User: The target is a ferritin-like domain-containing protein from Mycoplasmoides.

Target sequence: MKNPKGLMHFSGSKTWNLVNDQYNREFATAMLFFEYAAEADRLGMTNFSHLLQNWAKEELEHAQVFYQYLDSRDSWAKTNDLALIKLKKPFNHPQEIIAALSQYQAQVSNIMVEIANVAIAEKDPATFYFIEHFVKDQIIEEKKCIEITDAFNNSNDLLTTDLMLAKIDRKYHHHATNDQDHHHHH

Starting nanobody, numbered sequentially: EVQLVESGGGTVQPGGSLRLSCEVSGTDFDNIIAGWDRQAPGKQRELVATIVSNGLTIYADSVKGRFAISRDKDKNTVYLEMNNLKPEDTAVYYCDVEELDLFGIIEGDSWGQGTQVTVSS

The two are predicted to dock like this:
Amino acid sequence: MKNPKGLMHFSGSKTWNLVNDQYNREFATAMLFFEYAAEADRLGMTNFSHLLQNWAKEELEHAQVFYQYLDSRDSWAKTNDLALIKLKKPFNHPQEIIAALSQYQAQVSNIMVEIANVAIAEKDPATFYFIEHFVKDQIIEEKKCIEITDAFNNSNDLLTTDLMLAKIDRKYHHHATNDQDHHHHH
Amino acid sequence: EVQLVESGGGTVQPGGSLRLSCEVSGTDFDNIIAGWDRQAPGKQRELVATIVSNGLTIYADSVKGRFAISRDKDKNTVYLEMNNLKPEDTAVYYCDVEELDLFGIIEGDSWGQGTQVTVSS
């Protein structure tokens, strides 16, 4: 019997460690996206910056959800030794921002899949049910990256690109603010 | 250590085509941003094309519709297919690789020795 105290307790340390690491990563992601937003502003892409700031806020909301899950399973969220999230060099072109963002999101998608797979291997169905929401969310995160990339590739004018990015921001972030279902994930 | 082996440059007539290759080793091919920069004589180095590990691509305005970047995970190789080449495309082309850490910070930036592309009119 791997979990004699029931579903309220983690059955082992692997799933807890991965979930707690992801809790910390959600904060790091929010900080990173604010760094990207500052770069977008510096490069004259005001609407891109607003999009990235709204995205950073969503990552903070994700951190809260991970916190609450850890708390619910007779445990608590533990802060890791996170280095200060800081870009090591400035970007020269706004296209570099979406390249870095898209690569990061591809890596986060792999992490979410890994947590799901470990939850299955560790016979932790509660963690599997919890993380599948974030697997689905990563599909949306990847779609955002594709749409932003298409805006850059389908326009030869950064002003026009930035106007397209305002529309993308409203599609994904403005509607999320007004969606009552957004608050039912507790 | 990241190692980059570039090949495929040369001399072509206007309207011609070339395919550049960059074989990448010493890193996880799924954790890099790969791309090509170029530098023409007397000009600053400029971004040409970028590819992300999931296949998303980004191009400089000057090459859109003429150049195609791709990657082959099985061969750890990045390709740049250059079509409808113009004299303005004459430059040294550099493969560029940036590694991301677990928190999305670029930890390393590596580039190749460069490959000459000459479009003679």

All structures and outcomes here are predictions, not measurements, and real binding may differ.

The nanobody's Ile33 rests on the target's Ala99, Ala100 and Gln103, and its Glu98 forms a salt bridge with target Lys89. Do proline in place of Ile33 and methionine in place of Glu98 improve complementarity?

Advisor: No, predicted binding worsens sharply. Pro33 reaches only Gln103, the salt bridge disappears, and the nanobody's Asp30 and Asn31 disengage. Proline may distort CDR1, though either swap could be responsible.

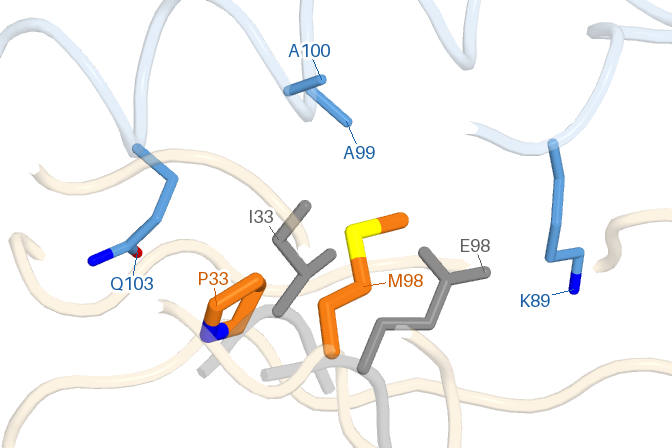
Pro33 and Met98 near target Lys89, Ala99, Ala100 and Gln103, with old side chains gray, new ones orange and target residues blue. Each close-up shows one of several predicted models, with close polar atoms joined by dashes; the text follows the consensus of the predictions, so the two can differ.

User: Tyr59's backbone hydrogen-bonds to target Asn153, and Ile105 touches target Lys88. How do lysine in place of Tyr59 and valine in place of Ile105 look?

Advisor: Unremarkable, with predicted binding about unchanged, so the starting design remains the template. Lys59 keeps the backbone bond, which needs no aromatic ring, and Val105 meets target Ile85 instead, perhaps an even trade.

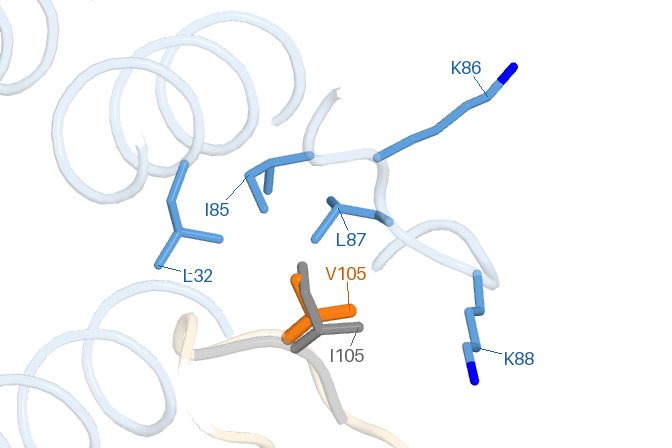
Valine in place of Ile105, near target Ile85, Leu87 and Lys88.

User: In CDR2, Leu56 lies against target Cys145 and Ile146, and Ile58 against target Gln95, Ile98 and Ala99. Are glutamate in place of Leu56 and aspartate in place of Ile58 likely to reinforce the interaction?

Advisor: No, it is likely undermined severely. No reliable binding arrangement emerges, plausibly because burying two charges against this largely nonpolar helical surface is costly.

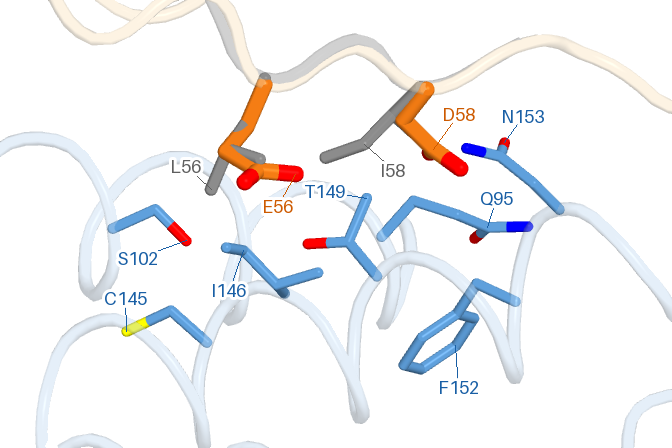
Glu56 and Asp58 overlaid on the template's pose, near target Gln95, Cys145 and Ile146.

User: Ala34 has no stable contact, while Phe103 in CDR3 touches target Ala28, Leu82 and Ile85. Is binding enhanced by valine in place of Ala34 and tyrosine in place of Phe103?

Advisor: Yes, predicted binding is enhanced, and this mutant becomes the template. Tyr103 keeps those partners, and the nanobody's Ile105 gains target Leu87. Val34 stays off the target. It might brace the nanobody while tyrosine preserves the ring's packing, but their contributions cannot be separated here.

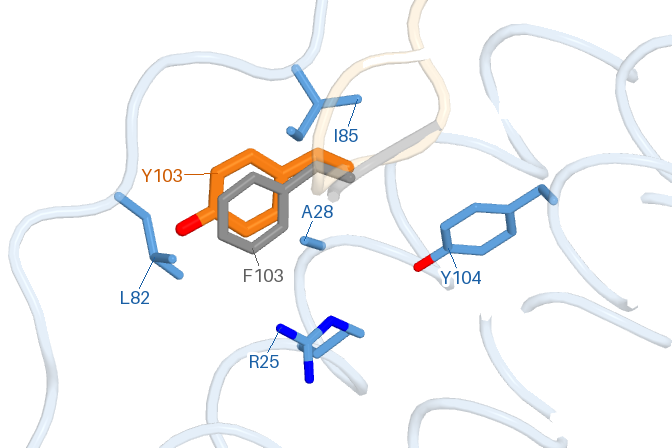
Tyrosine in place of Phe103, near target Arg25, Ala28, Leu82 and Ile85.

User: Asp30 and Ser53 both hydrogen-bond to target Gln103. Do serine in place of Asp30 and aspartate in place of Ser53 improve binding?

Advisor: No, modelled binding is far worse. Ser30 lets go, Asp53 keeps only the backbone bond, and neighbouring packing is lost despite gains elsewhere. Disrupting the bonds around Gln103 probably contributes.

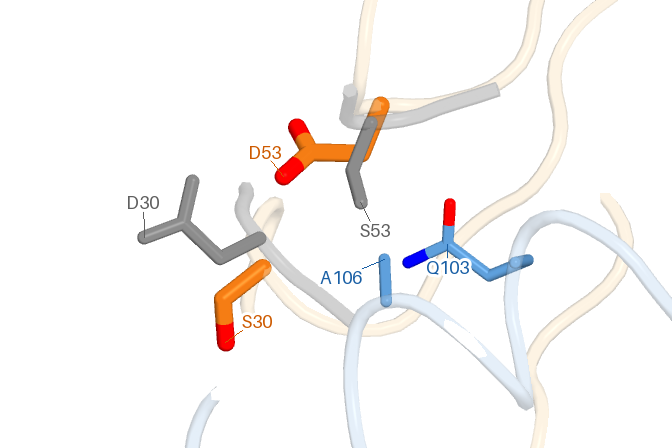
Ser30 and Asp53 near target Gln103 and Ala106.

User: Thr57's backbone bonds to target Asn153, and Asp109 pairs with target Lys89. Do alanine in place of Thr57 and glutamate in place of Asp109 improve complementarity?

Advisor: Yes, predicted binding improves, and both swaps join the template. Both interactions persist, while the nanobody's Ile58 trades target Ile98 for Thr149. Alanine may let CDR2 settle differently, or the longer glutamate may reach the lysine more comfortably.

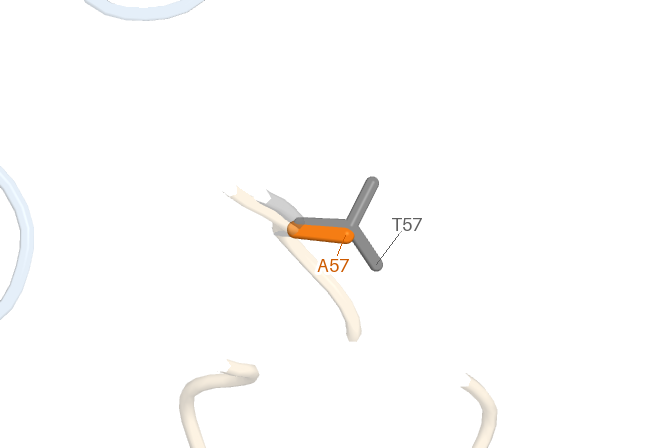
Alanine in place of Thr57, with no target residue close enough to draw.

User: Leu56 now touches target Cys145, Ile146 and Thr149, and Tyr103 touches target Arg25, Ala28, Leu82 and Ile85. How do glutamine in place of Leu56 and lysine in place of Tyr103 look?

Advisor: Poor; predicted binding deteriorates greatly. Gln56 hydrogen-bonds to target Ser102 and Thr149, but Lys103 only grazes Leu82. The new bonds apparently cannot repay the loss of packing at two hydrophobic patches.

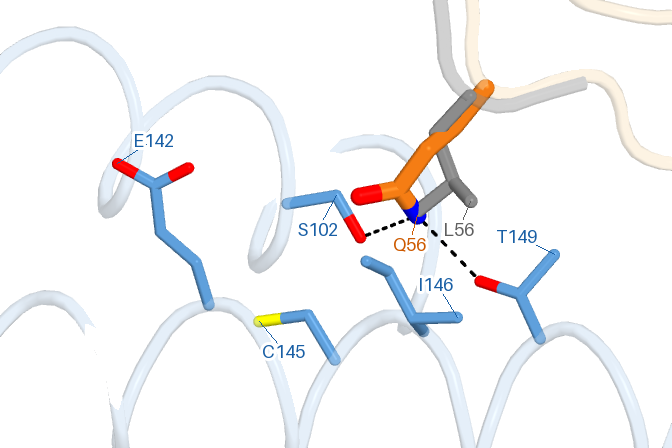
Glutamine in place of Leu56, near target Ser102, Cys145, Ile146 and Thr149.

User: Val52 nestles against target Ala99, Ser102 and Gln103, while Glu98 now just brushes target Lys89. Are tyrosine in place of Val52 and tryptophan in place of Glu98 likely to reinforce the interaction?

Advisor: No, it is likely much weakened, with no dependable placement for the nanobody. Tyrosine may be too bulky against the helix, though tryptophan could also interfere.

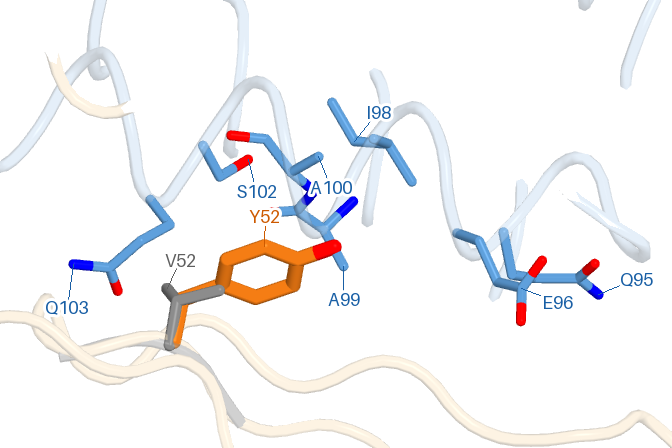
Tyrosine in place of Val52, overlaid on the template's pose near target Ala99, Ser102 and Gln103.

User: Val52 has those same partners, and Ile106 skims target Lys88 and Phe91. Is binding enhanced by threonine in place of Val52 and tyrosine in place of Ile106?

Advisor: No, predicted binding is diminished. Thr52 keeps valine's contacts and Tyr106 settles against Lys88 and Phe91, but the nanobody's Tyr103 loses target Ile85 and its Ile105 loses Lys88. A buried hydroxyl or a displaced CDR3 could explain it.

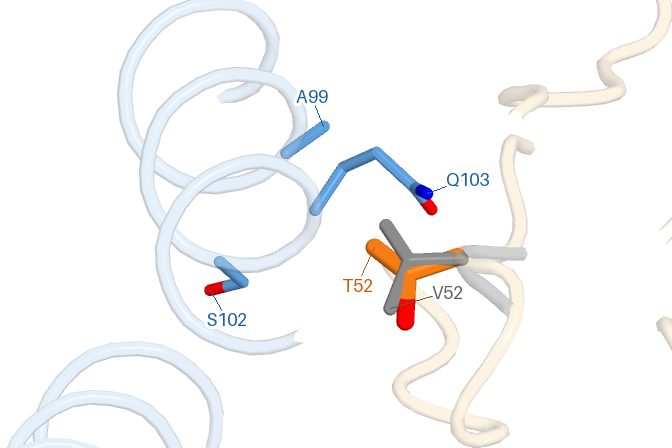
Threonine in place of Val52, near target Ala99, Ser102 and Gln103.

User: Glu98 scarcely reaches target Lys89, and Tyr103 covers target Arg25, Ala28, Leu82 and Ile85. Do tyrosine in place of Glu98 and phenylalanine in place of Tyr103 improve binding?

Advisor: No, they make predicted binding worse. Tyr98 finds no lasting partner, and Phe103 loses Arg25. That suggests the hydroxyl at 103 helps, although removing a negative charge near Lys89 may also matter.

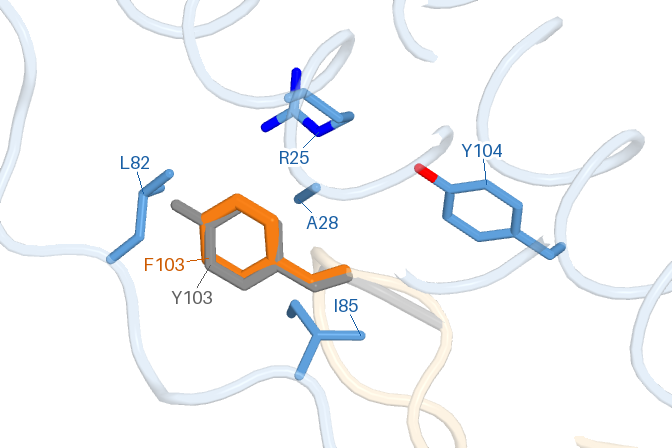
Phenylalanine in place of Tyr103, near target Arg25, Ala28, Leu82 and Ile85.

User: Ala57 and Gly104 make backbone bonds to target Asn153 and Tyr36, respectively. Do glutamine in place of Ala57 and aspartate in place of Gly104 improve complementarity?

Advisor: No, computed binding worsens greatly. Gln57 keeps its bond, but Asp104 loses Tyr36, and neighbouring Tyr103 leaves target Ala28 and Ile85. This loop may need a backbone shape that glycine adopts most easily.

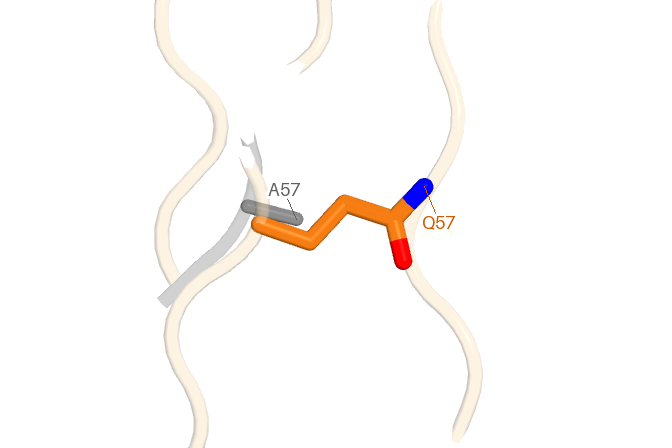
Glutamine in place of Ala57, with no target residue close enough to draw.

User: Ser53 bonds to target Gln103, and Ile58 sits against target Gln95, Ala99 and Thr149. How do histidine in place of Ser53 and leucine in place of Ile58 look?

Advisor: Poor; expected binding deteriorates steeply, and no trustworthy complex emerges to explain why. Histidine may not fit serine's space, or leucine's different branching may suit the helices badly.

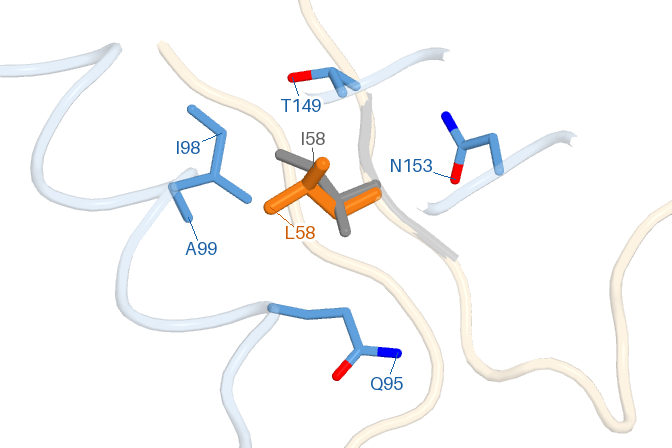
Leucine in place of Ile58, overlaid on the template's pose near target Gln95, Ala99 and Thr149.

User: With Ile58 on that same patch and Tyr59 bonded to target Asn153, are phenylalanine in place of Ile58 and alanine in place of Tyr59 likely to reinforce the interaction?

Advisor: No, it is likely undermined. Phe58 keeps target Gln95 and Ala99 but loses Thr149, and Ala59 hardly reaches Asn153. Together they may pull this strand away from the helix.

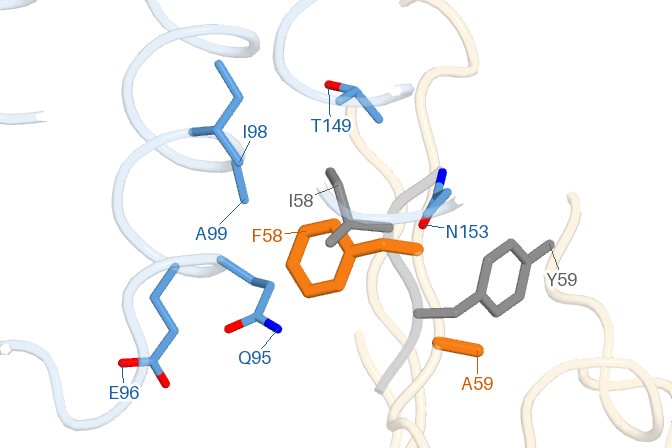
Phe58 and Ala59 near target Gln95, Ala99, Thr149 and Asn153.

User: Tyr103 occupies the patch around target Leu82, and Gly104 bonds to target Tyr36. Is binding enhanced by arginine in place of Tyr103 and tyrosine in place of Gly104?

Advisor: No, predicted binding is diminished. Arg103 forms a salt bridge with target Glu114 instead, the new tyrosine has no stable partner, and CDR1 loses contacts. The charge pair seems a poor substitute for the loop's previous fit.

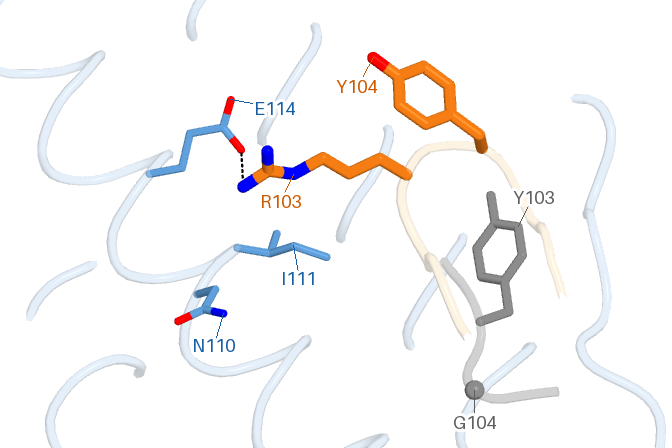
The nanobody's Arg103 and Tyr104 near target Asn110, Ile111 and Glu114, with the template overlaid on the new pose.

User: Ile33 touches target Ala100 and Gln103, and Val52 touches target Ala99, Ser102 and Gln103. Do histidine in place of Ile33 and leucine in place of Val52 improve binding?

Advisor: No, modelled binding is worse. The nanobody shifts: His33 only brushes Ala99, Leu52 meets target Gln95, Glu96 and Ala99, and the backbone bonds to Gln103 break. The larger side chains may push it along the helix.

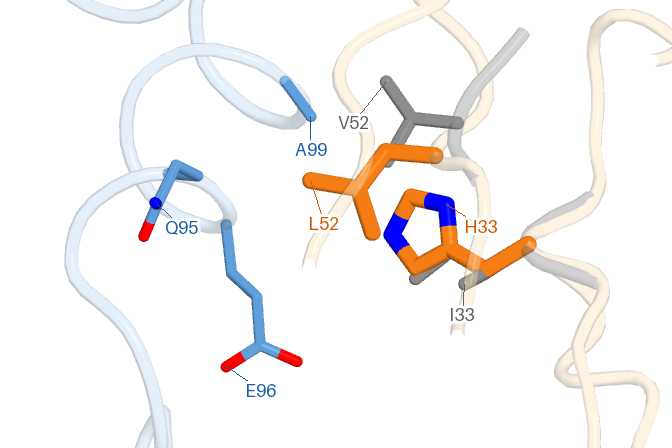
His33 and Leu52 near target Gln95, Glu96 and Ala99, with the template overlaid on the new pose.

User: Which design is best overall, and what does this target want?

Advisor: The best carries Val34, Ala57, Tyr103 and Glu109, and is predicted to bind far better than the start.

Its sequence: EVQLVESGGGTVQPGGSLRLSCEVSGTDFDNIIVGWDRQAPGKQRELVATIVSNGLAIYADSVKGRFAISRDKDKNTVYLEMNNLKPEDTAVYYCDVEELDLYGIIEGESWGQGTQVTVSS

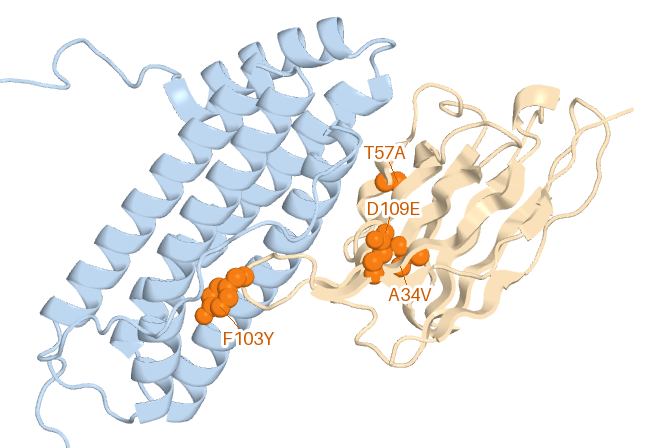
The final complex, with the target pale blue, the nanobody pale orange and the swapped side chains as orange spheres.

Because swaps come in pairs, preferences at single positions are inferences. The predictions favor aliphatic side chains of the original size and shape against the target's helices: the nanobody's Ile33, Val52, Leu56 and Ile58. They also favor Asp30 and a small Ser53 bonding to target Gln103, and backbone bonds from positions 57 and 59 to target Asn153.

In CDR3, they favor an aromatic ring at 103, preferably tyrosine, on the patch around target Leu82, glycine at 104 beside target Tyr36, an aliphatic residue at 105, and an acid at 109 facing target Lys89. They disfavor polar or charged replacements at 56 and 58, extra bulk at 52 and 53, positive charge at 103, and replacing Gly104, even when new contacts appear elsewhere.